User: The target is an intracellular protease/amidase from the Terrabacteria group.

Target sequence: MKHRRYCFLPGADNWKDPMNGPIIEKAKQLLNAGGNVAAICGATLALGDAGLLDDRQHTSNSLEYLNLFSPSYKGAARYKNEKIVTDGNLITTGSAGAIELAREVIALLGLFAEETLEAWYNYFTSGDPKYFYAMMETLQDSNS

Starting minibinder: SLEELLEEMVEEFRAYKEEGIPPAFEVDEEDEDDEAERIYAAFKIQFVAEAHSGDPEAQLAKIRTMMEALEERLSQ

Co-folded model of the target and the binder:
């Protein structure tokens, strides 16, 4: 079966706790098989310790954050100081890139049409009600 | 249903906040014949992504308001 899937690893302070080992092992299996993983903030530390950032472009809260809190991390040469980094089947962000991560995953899964996605993003980043109504209009056009 | 989705999101957030269980989930790119299911999946992704970077209860309230408006319009 060839459905596009994402394993989404949200921010947490305890990703390196051994209780999370099975989830990190699943992320490793998915990435190695060409499956998709999205990780934010503290989840990037666990990926770094598991060696999953060494050969992939990625970001986090900062390079220093990875160097300090991910002791097995060897991926500095591929670190990008950007809000969100996508390298094929891996998307990474620091804590400040949460809505951008959601935007990218929603887009890649095709859950919103592009016009709907733009209105959604603008509404939830600005709070301006004109984008709320714009989003509603785009969804109405796809239905009767 | 919207109510079931919102209850899952609240419970998942509570487990994370109180028990330290990180909410990881898989989302499929299913060829959805139901636009409502795609919308629900998108808002779940948004909620889980933002739960740890701001005020998640405020975000859930905004999402609930938008989803309730969508369901009302679709039921017309």
């Amino acid at each position: 079966m060839k459905h596009r899937r994402y394993c989404f690893l949200p921010g947490a302070d305890n990703w390196k706790d051994p209780m999370n080992g099975p989830i990190i092992e699943k992320a490793k299996q998915l990435l190695n098989a060409g499956g998709n993983v999205a990780a934010i903030c503290g989840a990037t530390l666990a990926l770094g310790d598991a060696g999953l950032l060494d050969d992939r472009q990625h970001t986090s809260n900062s390079l220093e954050y990875l160097n300090l809190f991910s002791p097995s991390y060897k991926g500095a040469a591929r670190y990008k100081n950007e809000k969100i980094v996508t390298d094929g089947n891996l998307i990474t962000t620091g804590s400040a890139g949460a809505i951008e991560l959601a935007r990218e995953v929603i887009a890649l899964l095709g859950l919103f049409a592009e016009e709907t996605l733009e209105a959604w993003y603008n509404y939830f980043t600005s709070g301006d009600p004109k984008y709320f109504y714009a989003m509603m209009e785009t969804l109405q056009d796809s239905n009767s | 249903s919207l109510e079931e989705l919102l209850e899952e999101m609240v419970e998942e957030f509570r487990a994370y906040k109180e028990e330290g269980i990180p909410p990881a989930f898989e989302v499929d790119e299913e060829d959805e014949d139901d636009e409502a299911e795609r919308i629900y999946a998108a808002f779940k992704i948004q909620f889980v992504a933002e739960a740890h970077s701001g005020d998640p209860e405020a975000q859930l309230a905004k999402i609930r308001t938008m989803m309730e408006a969508l369901e009302e319009r679709l039921s017309q």

All structures and outcomes here are computed predictions, untested by experiment.

The first round is P22L. Pro22, in a binder loop, rests against target Ala12, Trp15 and Asn20. What happens?

Advisor: The predicted effect is positive, and this becomes the parent sequence. Leu22 only grazes target Pro10, Trp15 and Ile23, so its contacts hardly explain the gain. Removing proline's rigid ring may let the loop settle differently.

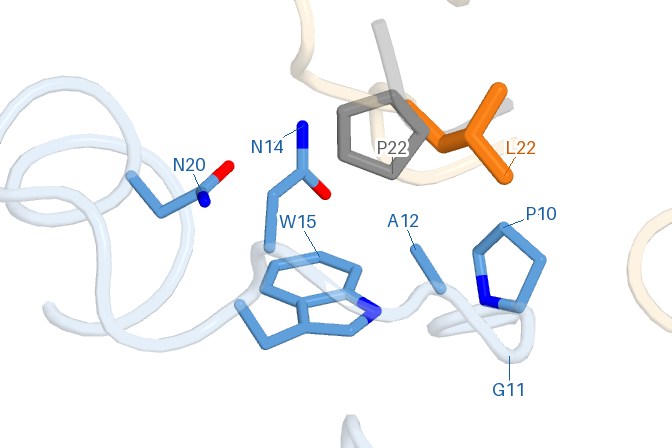
P22L near target Pro10, Ala12, Trp15 and Asn20, with the old side chain gray, the new one orange and target residues blue. Only one of the repeated predictions is pictured each time, with dashes for its possible hydrogen bonds; a bond that most other predictions lack is treated as absent in the text.

User: What about F43Q? Phe43, in the binder's second helix, packs against target Trp120, Phe124 and Met135.

Advisor: It ranks lower than the parent sequence. Gln43 merely brushes Trp120. A smaller, polar amide is probably a poor substitute for a phenyl ring in this hydrophobic patch.

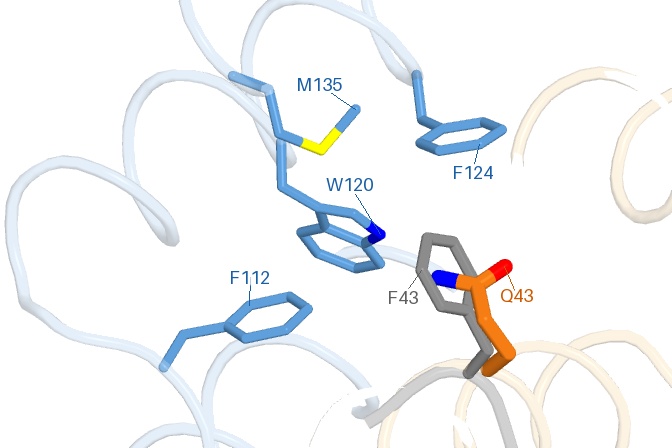
F43Q with target Phe112, Trp120, Phe124 and Met135.

User: Next, E35Q with L70I. Glu35, in the second helix, hydrogen-bonds to target Ser142 and touches Asn143. Leu70, in the third, lies against target Met136 and Leu139.

Advisor: The modelled interaction gets stronger, and both edits are carried forward. Gln35 makes only faint contact with Leu139, while Ile70 keeps leucine's partners. Binder Arg73 gains a hydrogen bond to the Met136 backbone. Removing a charge or reshaping the hydrophobic side chain could help, but their effects cannot be separated.

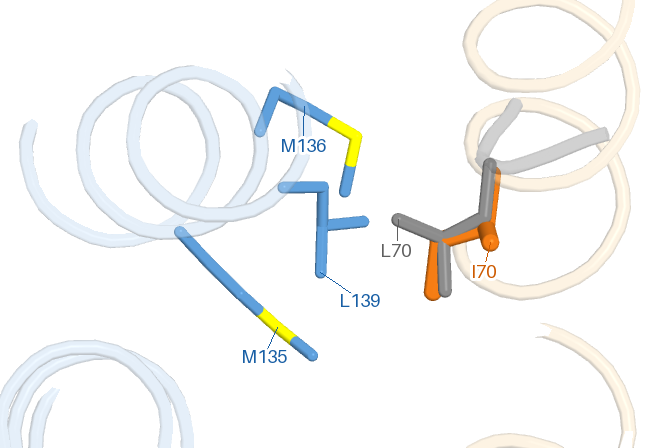
L70I with target Met135, Met136 and Leu139.

User: How does K62F fare? Lys62, in the third helix, leans on target Phe124.

Advisor: It ranks far lower. Phe62 reaches target Tyr123 and Phe132 as well as Phe124, but the binder shifts, and its Tyr16 loses hold of target Pro10. The rigid ring may fit this aromatic cluster only at the expense of the wider interface.

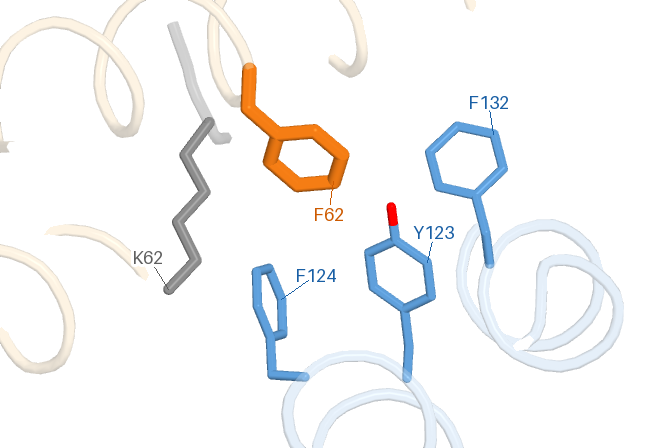
K62F with target Tyr123, Phe124 and Phe132.

User: And H52R? His52, in the second helix, touches target Gly11 and hydrogen-bonds to its backbone.

Advisor: The predicted effect is negative. Arg52 still touches Gly11 and forms a salt bridge with target Asp13, but the hydrogen bond disappears, as does the one from binder Tyr16 to target Pro10. An exposed charge pair may not repay those losses.

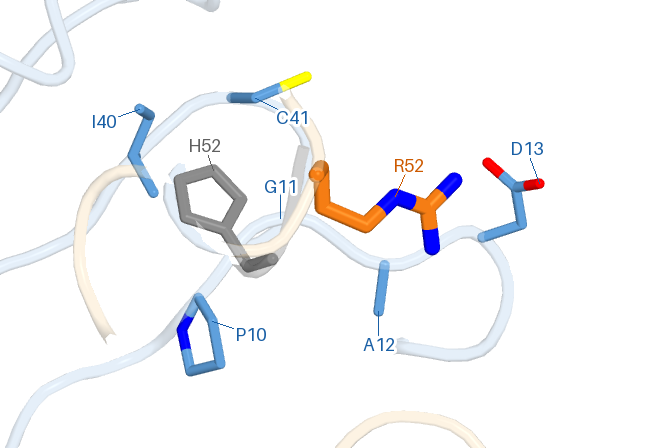
H52R with target Pro10, Gly11, Ala12 and Asp13.

User: Now E26L. Glu26, on the binder's strand, lies against target Arg5.

Advisor: The modelled interaction gets weaker. Leu26 meets target Cys7 and Lys26 instead, and the binder moves, separating its Tyr16 from target Pro10. An acidic side chain likely suits these positively charged surroundings better.

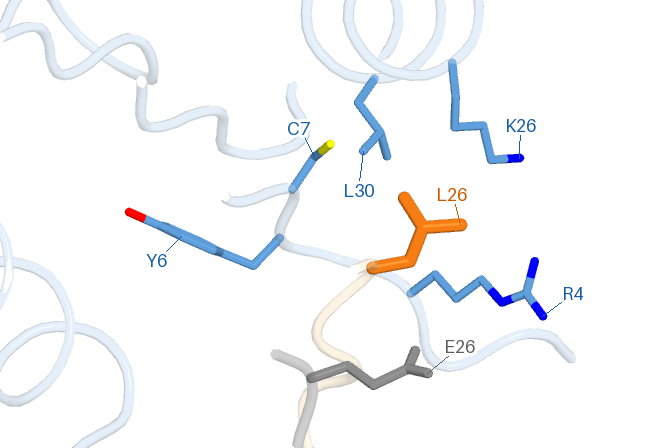
E26L near target Arg4, Tyr6, Cys7 and Lys26, with the old binder laid onto the new pose.

User: What do F25L and R38W do together? Phe25, on the strand, pairs with the backbone of target Tyr6 and packs against Phe8. Arg38, in the second helix, touches target Leu111 and hydrogen-bonds to its backbone.

Advisor: The pair ranks lower. Leu25 pairs with the Phe8 backbone instead and loses the side-chain packing, while Trp38 scarcely reaches Leu111 and lacks the hydrogen bond. Altered strand pairing or the lost polar anchor could be responsible.

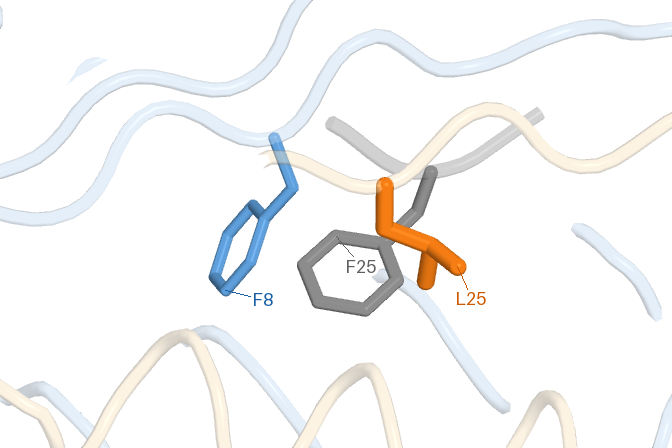
F25L beside target Phe8, with the old binder laid onto the new pose.

User: Consider M66F. Met66, in the third helix, nestles among target Tyr123, Phe124, Phe132 and Met135.

Advisor: Here the predicted effect is negative. Phe66 keeps the same partners, but binder Ile70 loses target Leu139, and binder Arg73 loses its bond to the Met136 backbone. Flexible methionine probably fits where a stiff ring nudges the helix.

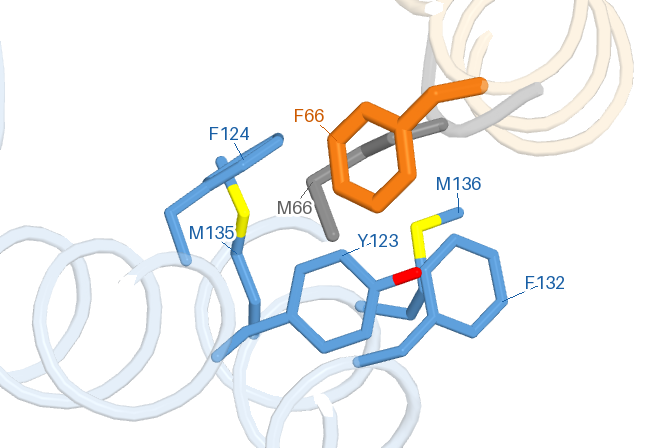
M66F with target Tyr123, Phe124, Phe132 and Met135.

User: Back at binder Phe43, which contacts target Trp120, Phe124 and Met135, what does F43Y do?

Advisor: It weakens the modelled interaction. Tyr43 holds Trp120 and Phe124 but loses Met135. Together with the glutamine result, this suggests that the site disfavors polar groups, even a hydroxyl on an otherwise unchanged ring.

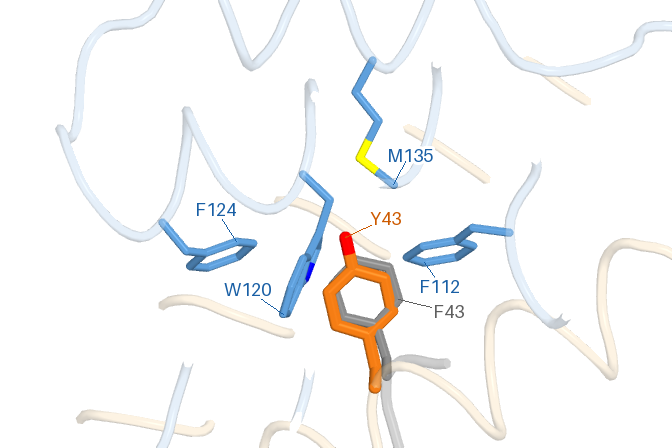
F43Y with target Phe112, Trp120, Phe124 and Met135.

User: Next come Y16F and A24V. Tyr16, in the first helix, touches target Pro10 and hydrogen-bonds to its backbone. Ala24, on the strand, only skims target Arg5, Tyr6 and Cys7.

Advisor: This design ranks higher and becomes the parent sequence. Phe16 gives up the hydrogen bond but packs against target Pro10, Ala12 and Trp15, and Val24 settles against Arg5 and Cys7. Both add nonpolar contact, and valine favors strands, though neither edit can be credited alone.

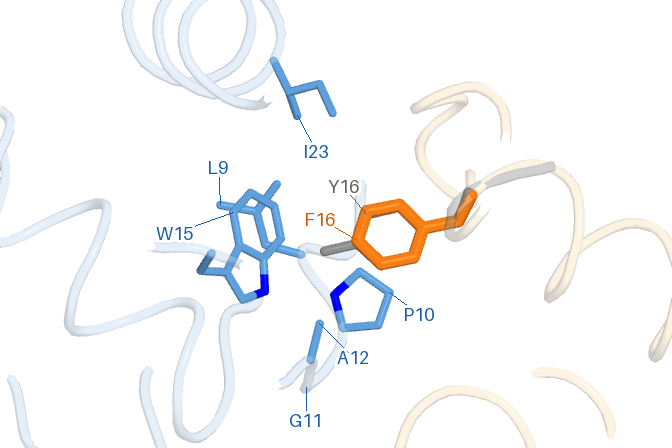
Y16F with target Pro10, Ala12, Trp15 and Ile23.

User: What about K17M with I45M? Binder Lys17, in the first helix, grazes target Gly11 and Ala12. Ile45, in the second, sits against target Phe8, Ala102, Val105 and Ile106.

Advisor: Their combined predicted effect is negative. Met17 finds no lasting contact, and Met45 keeps isoleucine's partners. Elsewhere, binder Pro23 stops packing against target Phe8, and binder Lys62 leaves Phe124. Branched isoleucine may fill its pocket better, but either edit could be the cause.

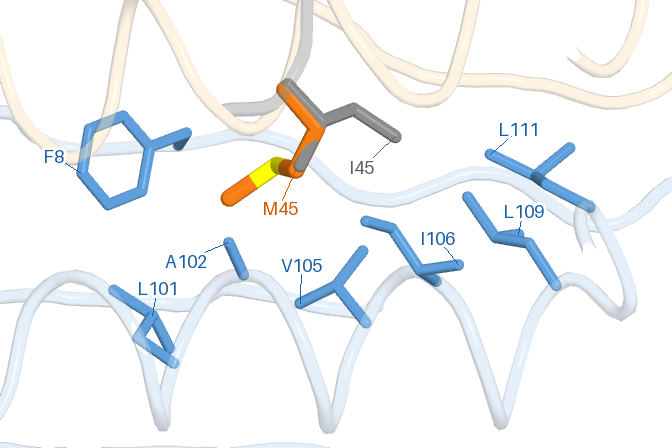
I45M with target Phe8, Ala102, Val105 and Ile106.

User: How about P23L? Pro23, in the binder loop, pairs with the backbone of target Phe8 and packs against Phe8 and Pro10.

Advisor: It ranks lower. Leu23 preserves those contacts, but its neighbors suffer: binder Leu22 loses target Leu9 and Ile23, and binder Val24 loses Cys7. Proline's constrained backbone probably helps position this stretch.

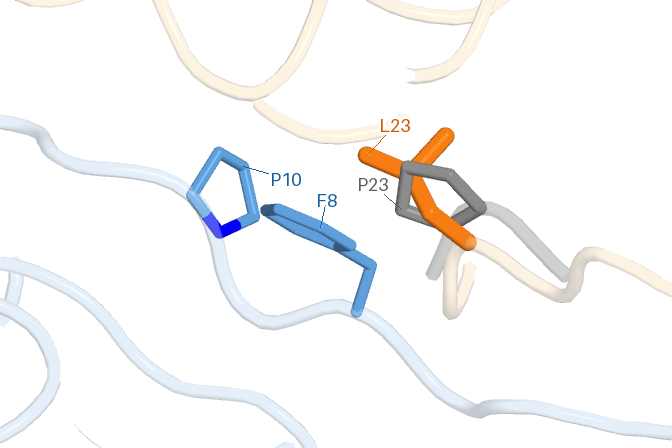
P23L with target Phe8 and Pro10.

User: L22P restores the starting residue. In the current parent sequence, Leu22 packs against target Cys7, Leu9 and Ile23. What follows?

Advisor: The modelled interaction gets weaker. Pro22 touches target Pro10 and Trp15 instead, and binder Pro23 loses both its backbone pairing and its packing with Phe8. This agrees with the first round: leucine seems to let the loop lie along the target's strand.

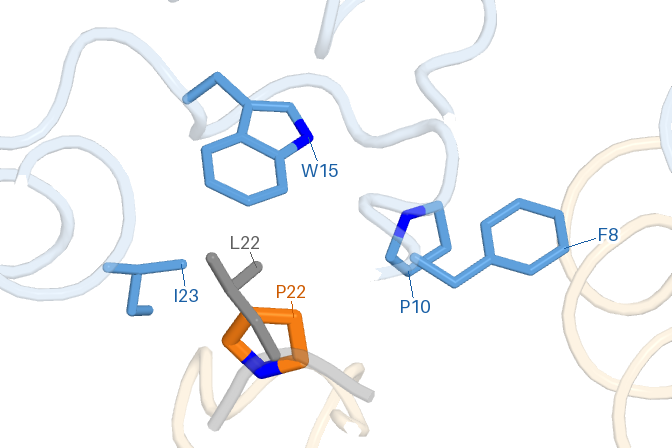
L22P near target Phe8, Pro10, Trp15 and Ile23, with the old binder laid onto the new pose.

User: Now I45V with Q46R, both in the second helix. Ile45 contacts target Phe8, Ala102, Val105 and Ile106. Gln46 lies against target Ile99, Trp120 and Phe124 and hydrogen-bonds to Trp120.

Advisor: The predicted effect is strongly negative. Both new residues keep the packing partners, but the hydrogen bond is gone and the binder shifts, pulling its Phe16 off target Pro10 and Trp15. Arginine's charge probably sits badly among hydrophobic groups, and valine may underfill its pocket.

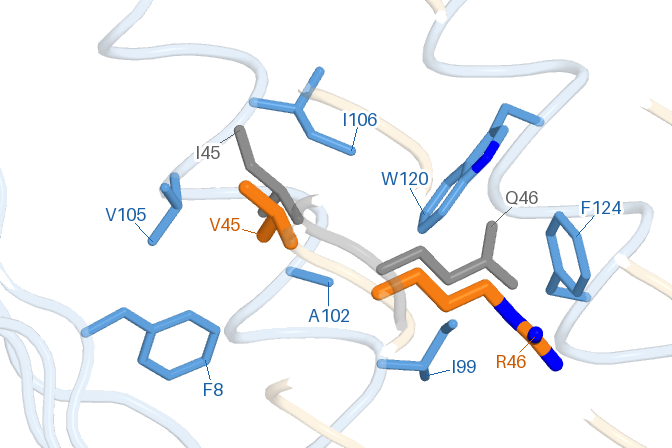
I45V and Q46R with target Phe8, Ile99, Ala102, Ile106, Trp120 and Phe124.

User: And I45V with Q46L, starting from those same Ile45 and Gln46 contacts?

Advisor: This also ranks lower than the parent sequence, though less severely. Val45 loses target Ile106, Leu46 loses Ile99 and the Trp120 hydrogen bond, and the binder again shifts. Since both rounds share valine, arginine appears less tolerated than leucine at 46. Valine's own cost remains unknown.

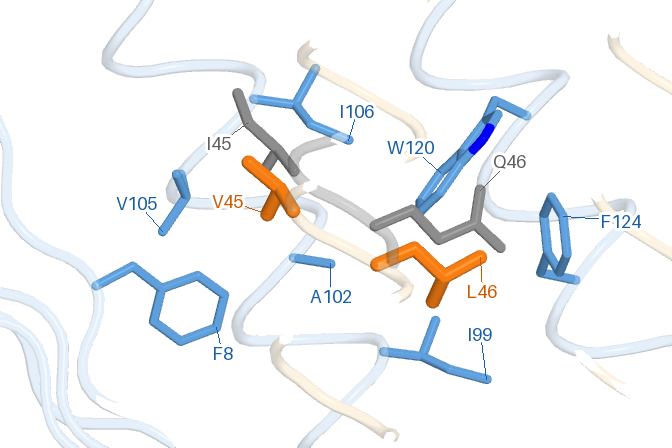
I45V and Q46L with target Phe8, Ile99, Val105, Ile106, Trp120 and Phe124.

User: What does E50Q do? Glu50, in the second helix, is only lightly in touch with target Ala98 and Ile99.

Advisor: The modelled interaction weakens. Gln50 brushes the same residues, so the contacts offer no explanation.

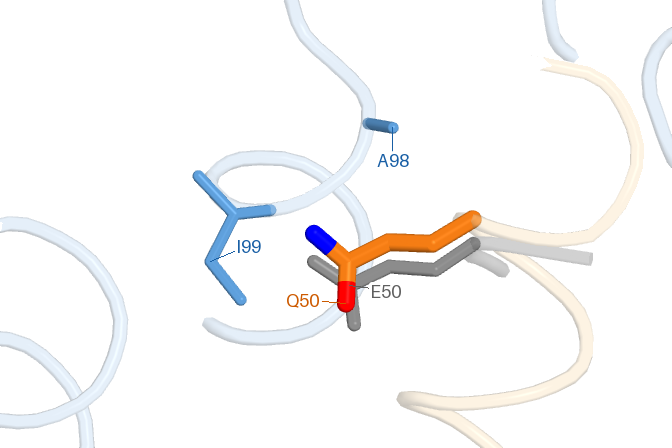
E50Q with target Ala98 and Ile99.

User: What about V24Y with Q35E? Val24, on the strand, packs against target Arg5 and Cys7. Gln35, in the second helix, now touches target Leu139 and Gln140 and hydrogen-bonds to the Gln140 backbone.

Advisor: The pair ranks lower. Tyr24 keeps only Cys7, Glu35 hardly reaches Leu139, and binder Pro23 loses its pairing with target Phe8. Tyrosine may crowd the strand, and glutamate cannot donate a hydrogen bond as glutamine can, but the edits are not tested separately.

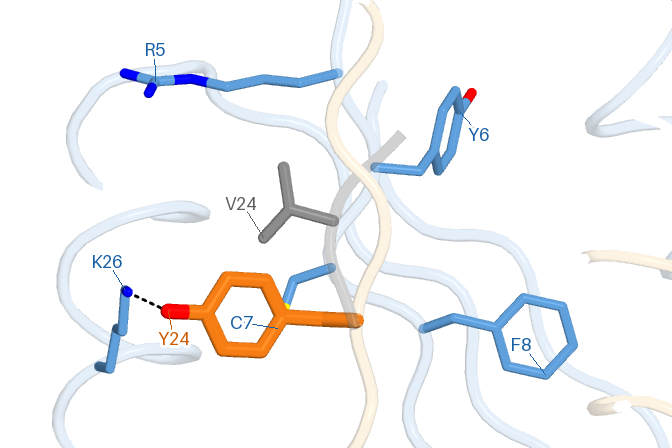
V24Y with target Arg5, Tyr6, Cys7 and Phe8.

User: Which design comes out best, and what does this target want from a binder?

Advisor: The best carries Y16F, P22L, A24V, E35Q and L70I. It ranks far higher than the start, and its interface is predicted with confidence.

Final sequence: SLEELLEEMVEEFRAFKEEGILPVFEVDEEDEDDQAERIYAAFKIQFVAEAHSGDPEAQLAKIRTMMEAIEERLSQ

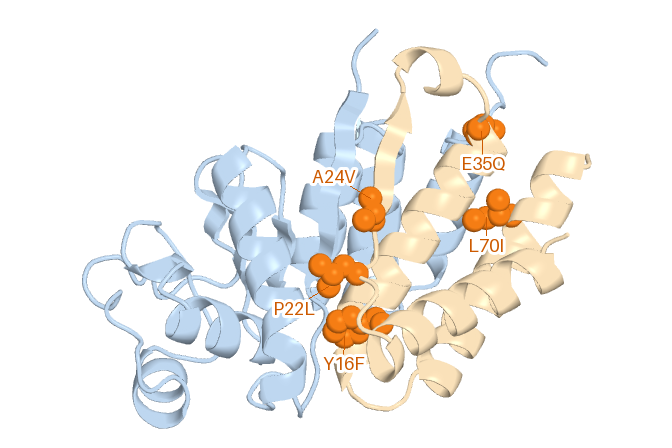
The final complex, with the target pale blue, the binder pale orange and side chains that differ from the start as orange spheres.

The predictions favor a binder that pairs its backbone with the target's strand at Arg4, Tyr6 and Phe8, through binder Val27, Phe25 and Pro23. Around that pairing, they favor leucine at binder position 22, rigid proline at 23 and an acid at 26 for a salt bridge to target Arg5. Compact Val24 and nonpolar Phe16, which covers target Pro10, Ala12 and Trp15, are favored as a pair.

The binder's helices cover a largely hydrophobic surface. There the predictions favor an unsubstituted phenyl ring at 43 against target Trp120, Phe124 and Met135, and flexible side chains, Lys62 and Met66, beside target Phe124. They also favor His52 by target Gly11 and, for unclear reasons, Glu50. With less certainty, because the edits come in pairs, they support branched Ile45 and Ile70, and hydrogen bonds from Gln35, Arg38 and Gln46 to target Gln140, Leu111 and Trp120, respectively.

They disfavor proline at binder position 22, leucine at 23 or 26, polar groups at 43, arginine at 46 or 52, and phenylalanine at 62 or 66. Extra local contact tends not to pay when it disturbs the rest of the modelled interface.